Engineer: A loop glutamate sits at a site otherwise rich in valine, isoleucine and leucine. The target is the thiamine biosynthesis protein ThiS from Candidatus Woesearchaeota, and the binder is a helical miniprotein of 81 residues.

Target: MNILIKRETEQKQKNISFSKNTVKDLLEQLKINPETVILTRNNEVLTEDDVLNDKDSLEILNVVSGG

Starting binder: SPSAKEIFDLLMNIVNIAMAILKGEAEEGAMKIFQKHVSEFKKVFKENDSDELLDVIEDQEDSMSDPQKKLVKRLVSIAAN

The two are predicted to dock like this:
């Protein structure tokens, strides 16, 4: 699973293994507060209950300043 | 205090900036402006009657694309917490 994290001045790419199923599970594994990000797949916004695949490519848009 | 329509206009501004960022079409500094506007939206959302904003969102649903609707729902959810 490839994840691009977009912040105020930089972007960070991560490649991880994900074995659970939902956006909520992924954010818990990454230790990311759901209230601080918007998660997308193919430019489509995902919600906490959306099902993910390990082969998904995701973007995380940080909505809180200071990062 | 801002009207529900004015709050909706702020929300749509945020949505359009987010879409530009996600498409890689945003200008330099867009993330900072986006985050500043989200902070402002969270404040005005909590300080005002959210039911009026939700009514405006429903009335404008036909003028929004599917990606815009999903961002609106997500941003409202973020502001409600």
């Amino acid at each position: 699973m490839n994840i691009l994290i977009k912040r105020e001045t930089e972007q960070k790419q991560k490649n991880i293994s994900f074995s659970k199923n939902t956006v909520k599970d992924l954010l818990e594994q990454l230790k990311i507060n759901p209230e601080t990000v918007i998660l997308t797949r193919n430019n489509e916004v995902l919600t906490e209950d959306d099902v993910l695949n390990d082969k998904d490519s995701l973007e995380i848009l940080n909505v809180v300043s200071g990062g | 205090s801002p009207s529900a329509k004015e709050i909706f206009d702020l929300l749509m501004n945020i949505v359009n900036i987010a879409m530009a960022i996600l498409k890689g079409e945003a200008e330099e500094g867009a993330m900072k402006i986006f985050q500043k506007h989200v902070s402002e939206f969270k404040k005005v959302f909590k300080e005002n009657d959210s039911d009026e904003l939700l009514d405006v969102i429903e009335d404008q649903e036909d003028s929004m694309s599917d990606p815009q609707k999903k961002l609106v729902k997500r941003l409202v959810s973020i502001a409600a917490n």

Analyst: That glutamate is target E35. All structures and outcomes here come from a prediction model, and real binding may differ. Each design is compared with the parent, the best one so far.

Engineer: Binder L22 in helix 1 rests on target T40, and binder V38 in helix 2 grazes target V63. Any binding benefit from L22H with V38A?

Analyst: None, the pair is a large predicted liability. No reliable bound arrangement emerges, so there are no new contacts to read. Losing hydrophobic bulk in two helices may be the cause.

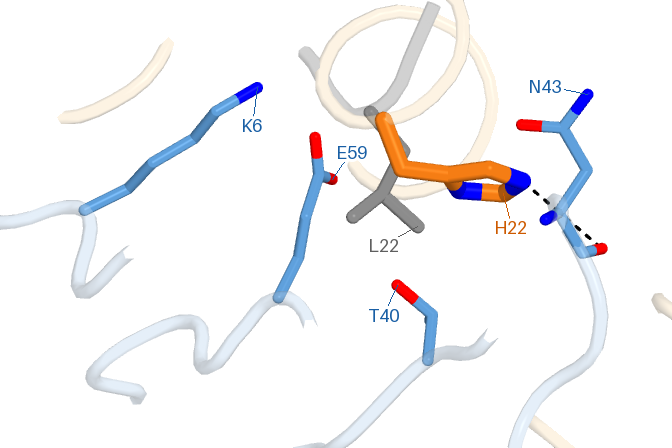
Binder L22H near target K6, T40, N43 and E59, with the old side chain gray, the new one orange and the target blue. Here and below, any dashes link polar atoms that lie close in one sampled model; the description keeps to bonds found in a majority of the models.

Engineer: How would you classify L22I with P67L? Binder P67 in helix 4 has no lasting target contact.

Analyst: Affinity-enhancing in the model, so this becomes the parent. I22 touches target T40 and N43, while L67 brushes target N43, E44 and V45. Leucine may extend the interface where proline could not, though either mutation could be responsible.

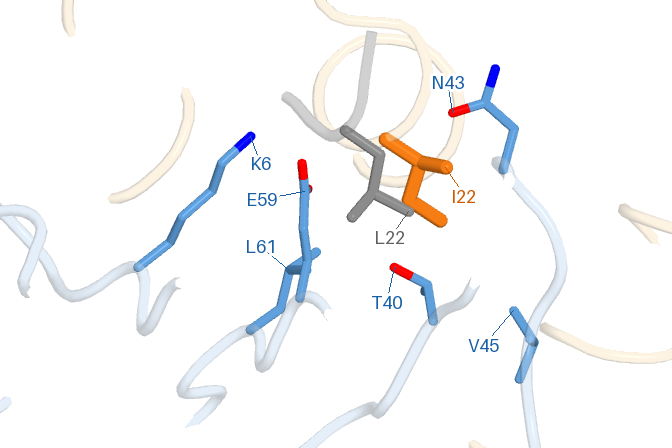
Binder L22I amid target T40, N43, E59 and L61.

Engineer: Binder E28 in a loop and D55 in helix 3 do not engage the target. Can E28P with D55S be regarded as beneficial?

Analyst: No, it is predicted to be inconsequential, and the parent stays. The replacements make no steady contact either, which probably explains it.

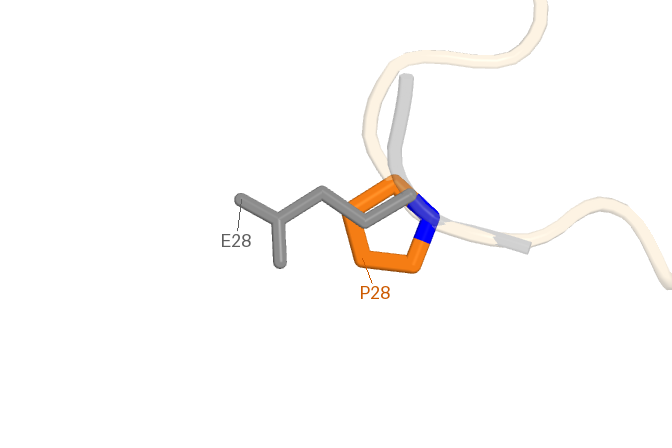
Binder E28P, with no target residue near enough to show.

Engineer: Binder I22 lies against target T40 and N43, and F34 in helix 2 against target V63. Would I22L with F34L loosen the grip?

Analyst: No, the predicted grip tightens, and both carry forward. L22 reaches target T40, E59 and L61, L34 keeps target V63, and binder L75 meets target I38. The leucines may fit these strands better, but their contributions are not separated.

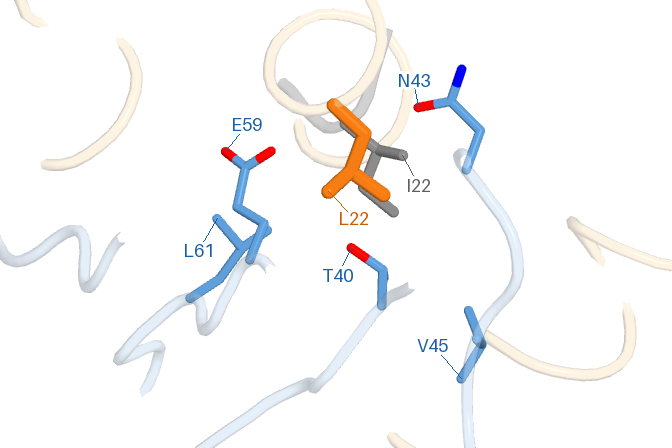
Binder I22L beside target T40, N43, E59 and L61.

Engineer: Does H37N bring any benefit? Binder H37 in helix 2 has no stable partner on the target.

Analyst: No predicted benefit, no harm, so the parent stands. Asparagine finds no partner either.

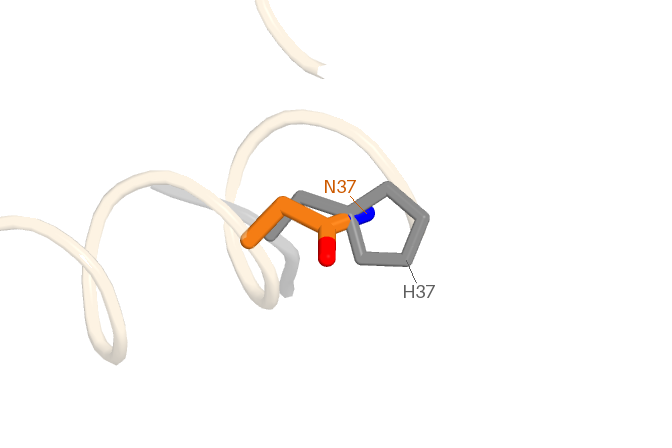
Binder H37N, with no target residue in drawing range.

Engineer: Classify E28P with K42I. Binder E28 is off the interface, and K42 in helix 2 only skims target V64.

Analyst: Affinity-reducing, by prediction. P28 stays off the target and I42 still skims target V64, but binder I21 loses target L61 and binder K32 loses target E8. Since E28P was tolerated alongside D55S, K42I is the likelier cause, though its own contacts do not show why.

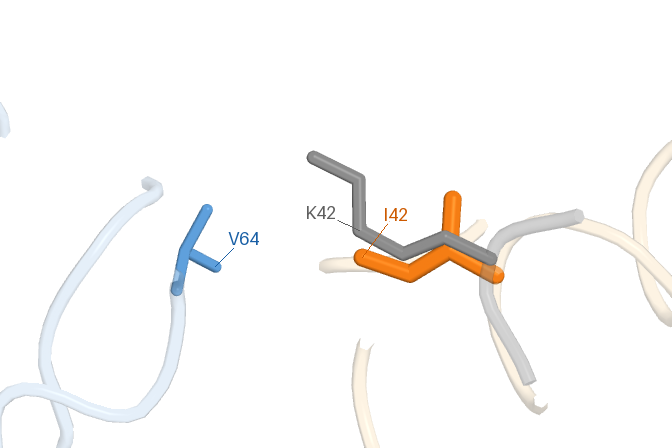
Binder K42I near target V64.

Engineer: Binder L67 brushes target N43 and V45, and the terminal N81 hydrogen-bonds to target E35. Is L67P with N81Q beneficial?

Analyst: No, it is predicted to be detrimental. P67 loses the light contacts, and Q81 touches target E35 without the hydrogen bond. Either loss could matter, and the parent is kept.

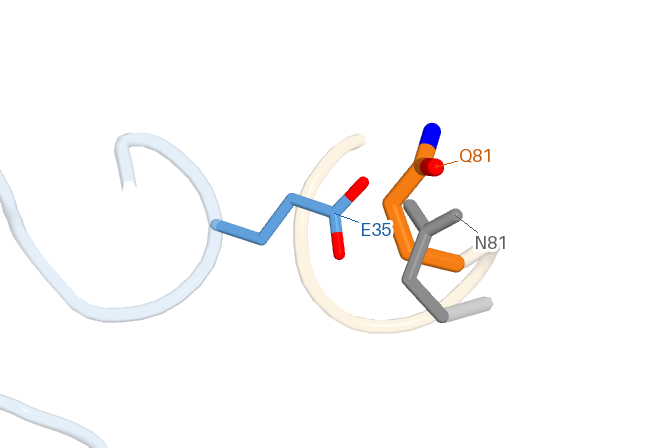
Binder N81Q next to target E35.

Engineer: In helix 4, binder L71 covers target I38 and V45, and L75 touches target I38. Would L71F with L75A cost grip?

Analyst: Yes, the modelled grip loosens. F71 keeps both partners, but A75 no longer reaches the target, and binder I21 leaves target L61. A ring beside a shortened side chain may fit this hydrophobic patch less well than two leucines.

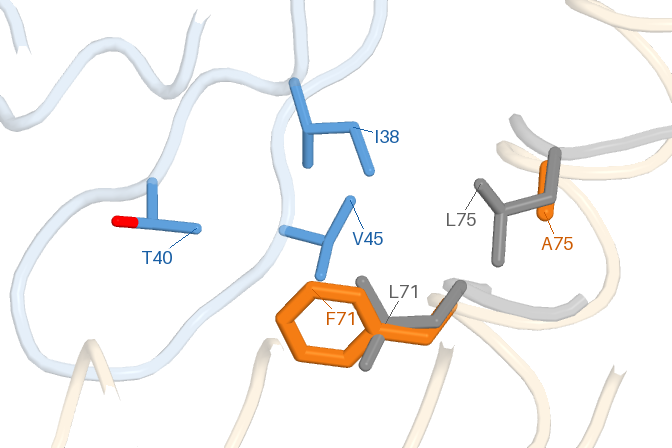
Binder L71F and L75A facing target I38, T40 and V45.

Engineer: Binder R74 in helix 4 hydrogen-bonds to the backbone of target P34 and V37 and forms a salt bridge with target E35. Any benefit from R74K?

Analyst: Yes, a predicted benefit, making a new parent. K74 keeps the bond to target P34 and the salt bridge but gives up target V37. Binder I78 gains a backbone hydrogen bond with target E35, so the slimmer cation may let the helix settle against that loop.

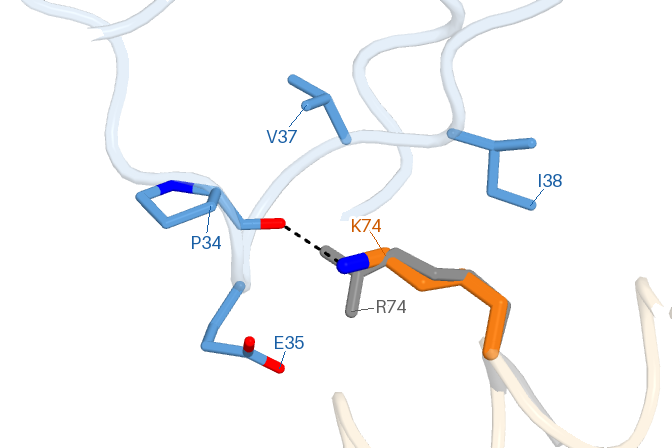
Binder R74K with target P34, E35, V37 and I38.

Engineer: Where does L71V with N81S fall? Binder L71 sits on target I38 and V45, and N81 on target E35.

Analyst: It is computed to reduce affinity, and is dropped. S81 still touches target E35, but V71 scarcely reaches its two partners. Valine is probably too short, although the serine may contribute.

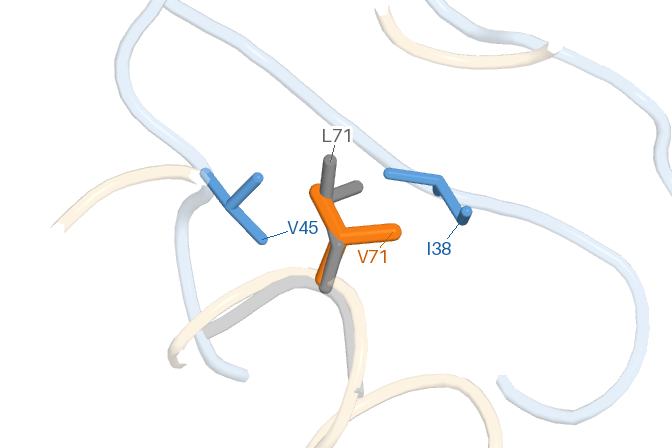
Binder L71V opposite target I38 and V45.

Engineer: Binder I21 in helix 1 contacts target L61, and K32 in helix 2 contacts target E8. Does I21E with K32A help engagement?

Analyst: Yes, it is predicted to be beneficial, and both enter the parent. E21 retains target L61 and adds a salt bridge with target K6, while A32 still touches target E8. The new charge pair is a plausible reason, though it is not isolated.

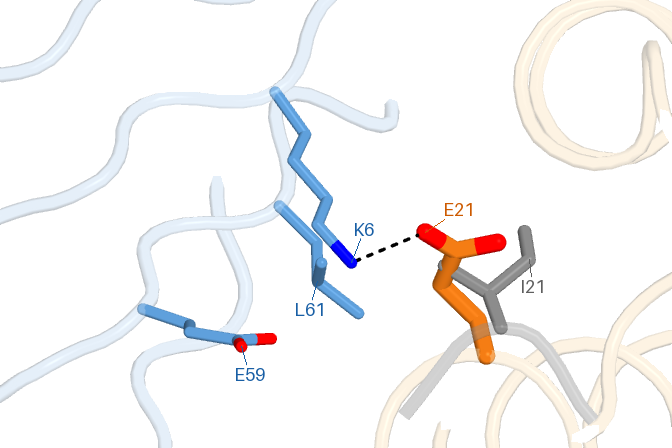
Binder I21E near target K6, E59 and L61.

Engineer: Binder E21 now pairs with target K6, and K74 with target E35 and the P34 backbone. Would E21K with K74A lose grip?

Analyst: Yes, the predicted grip loosens sharply. K21 shifts to target E8, A74 only touches target I38, and binder M31 loses target K6 and R7. Removing both salt bridges likely explains much of it. The parent remains.

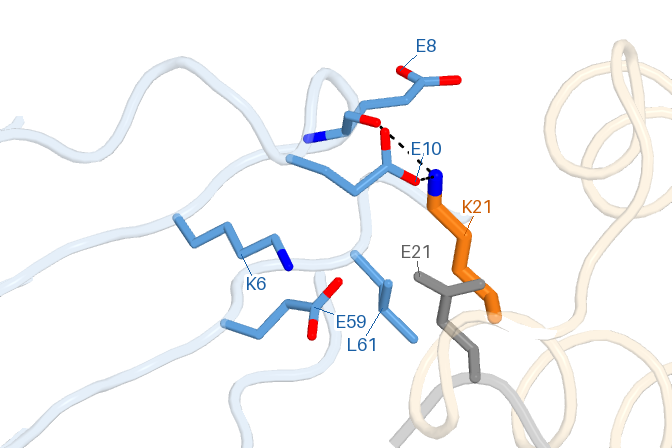
Binder E21K among target K6, E8, E59 and L61.

Engineer: Binder Q35 in helix 2 touches target E8, V63 and S65 and hydrogen-bonds to the target N62 backbone. Binder L67 touches target V45. Any benefit from Q35F with L67I?

Analyst: Yes, the model favors it, and it becomes the parent. F35 gives up the hydrogen bond but spans target E8, V63, V64 and S65, while I67 keeps target V45. Broader nonpolar coverage may be the gain, though the isoleucine could share the credit.

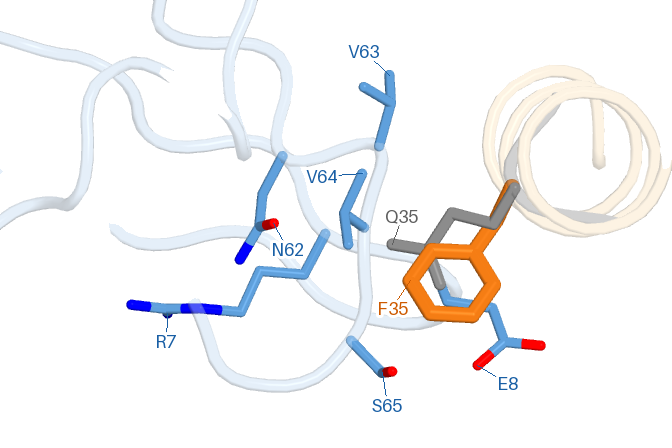
Binder Q35F by target E8, N62, V63, V64 and S65.

Engineer: Binder F35 spans those four residues, and S77 in helix 4 hydrogen-bonds to target E35. How does F35V with S77V classify?

Analyst: Neutral in the prediction, so the parent holds. V35 keeps all but target V64. V77 makes no steady contact, and binder K74 and I78 lose their polar links to target E35. The contacts do not explain why this costs so little, but a ring at binder position 35 appears optional.

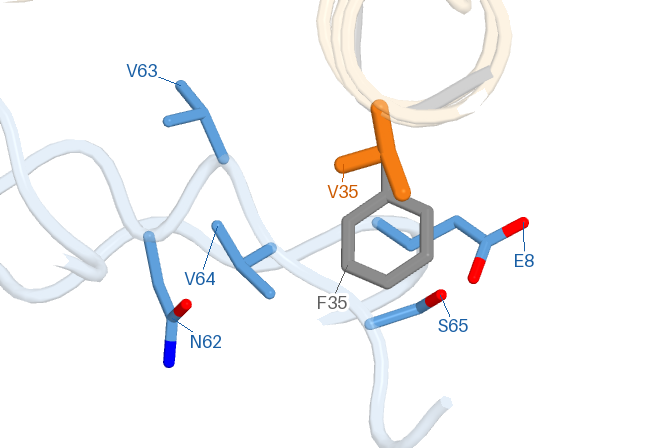
Binder F35V near target E8, V63, V64 and S65.

Engineer: Binder E21 touches target K6 and L61, and K74 holds target P34 and E35. Can E21G with K74R be called beneficial?

Analyst: No, the model finds it detrimental, and it is not kept. G21 loses its contacts. R74 regains the target V37 backbone, but binder I78 loses its bond to target E35. That mirrors the earlier preference for lysine, and the missing salt bridge with target K6 may add to the cost.

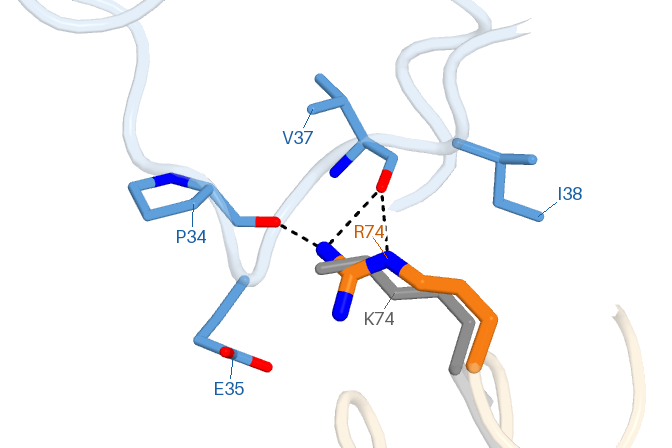
Binder K74R with target P34, E35, V37 and I38.

Engineer: Would F35Y alone weaken the hold? Binder F35 lies across target E8, V63, V64 and S65.

Analyst: No, the expected grip stays about the same, as does the parent. Y35 adds target N62, while binder L34 loses target V63 and binder E21 packs less against target K6. The hydroxyl seems to offer no net gain.

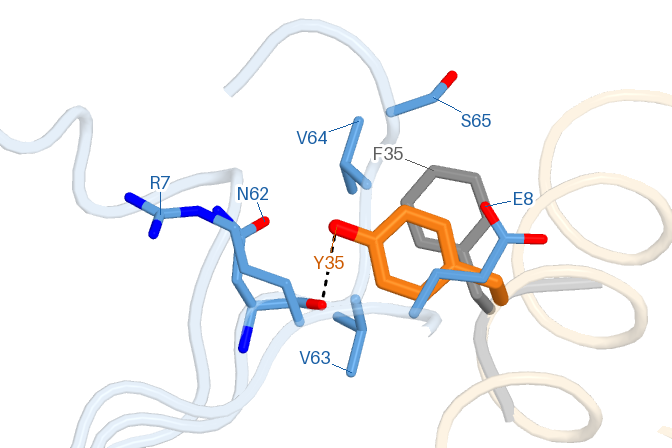
Binder F35Y beside target E8, N62, V63, V64 and S65.

Engineer: Binder M31 in helix 2 touches target K6, R7, E8 and L61, alongside F35 on target E8 and V63 to S65. Any benefit from M31N with F35E?

Analyst: None, it is a severe predicted liability. N31 keeps only target R7 and E8. Binder E35 hydrogen-bonds to target N62, S65 and the E8 backbone, but puts its negative charge near that of target E8. Repulsion and lost nonpolar packing probably outweigh those bonds.

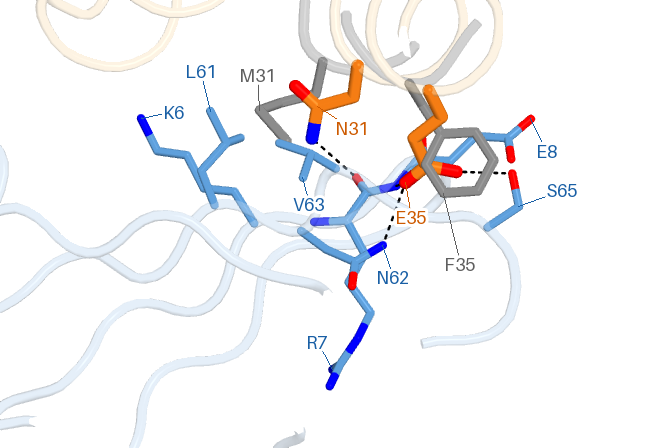
Binder F35E and M31N facing target K6, R7, E8, L61 and V63.

Engineer: Binder K74 bonds to target P34 and E35, and I78 in helix 4 both touches target E35 and makes a backbone bond with it. Classify K74F with I78W.

Analyst: Strongly affinity-reducing, as modelled. F74 lies on target V37 and I38, W78 moves to target V64, and binder S77 loses its bond to target E35. The bulky rings apparently cannot replace the polar network around that loop.

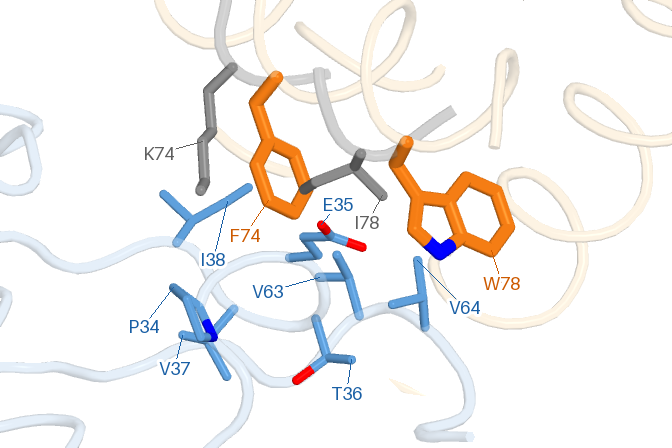
Binder K74F and I78W near target P34, E35, V37, I38 and V64.

Engineer: Which design comes out best overall?

Analyst: The parent formed by Q35F with L67I. It is predicted to bind far better than the start, with a confidently modelled interface, and carries I21E, K32A, F34L, Q35F, P67I and R74K.

Final binder: SPSAKEIFDLLMNIVNIAMAELKGEAEEGAMAILFKHVSEFKKVFKENDSDELLDVIEDQEDSMSDIQKKLVKKLVSIAAN

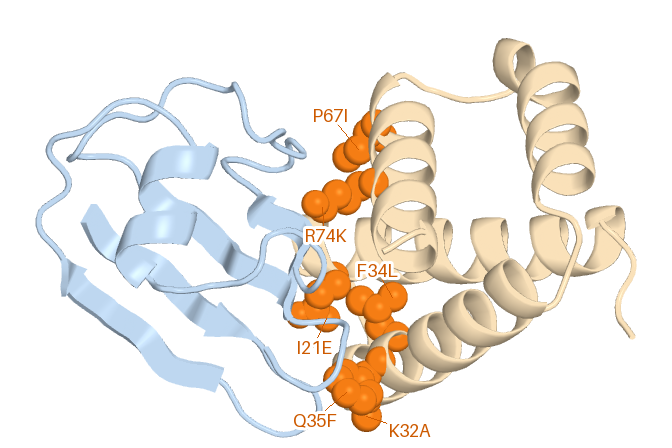
The final complex, with the target pale blue, the binder pale orange and side chains changed from the start as orange spheres.

Engineer: What does this target want from a binder?

Analyst: The predictions favor a hydrophobic center flanked by complementary charges. Binder position 21 suits glutamate facing target K6. Position 74 suits lysine over arginine, facing target E35 and the P34 backbone, with binder S77, I78 and N81 nearby.

Between them, the model favors binder L22 on target T40, M31 on target K6 to E8 and L61, L34 and V38 on target V63, and I67 and L71 on target V45, with L71 also covering target I38. Binder position 35 accepts phenylalanine, tyrosine or, in one pairing, valine.

The predictions argue against an acid beside target E8, removing both salt bridges, large rings at binder positions 74 and 78, and shrinking the central hydrophobic side chains or making them polar. Most of this rests on paired mutations, so the individual preferences remain inferences.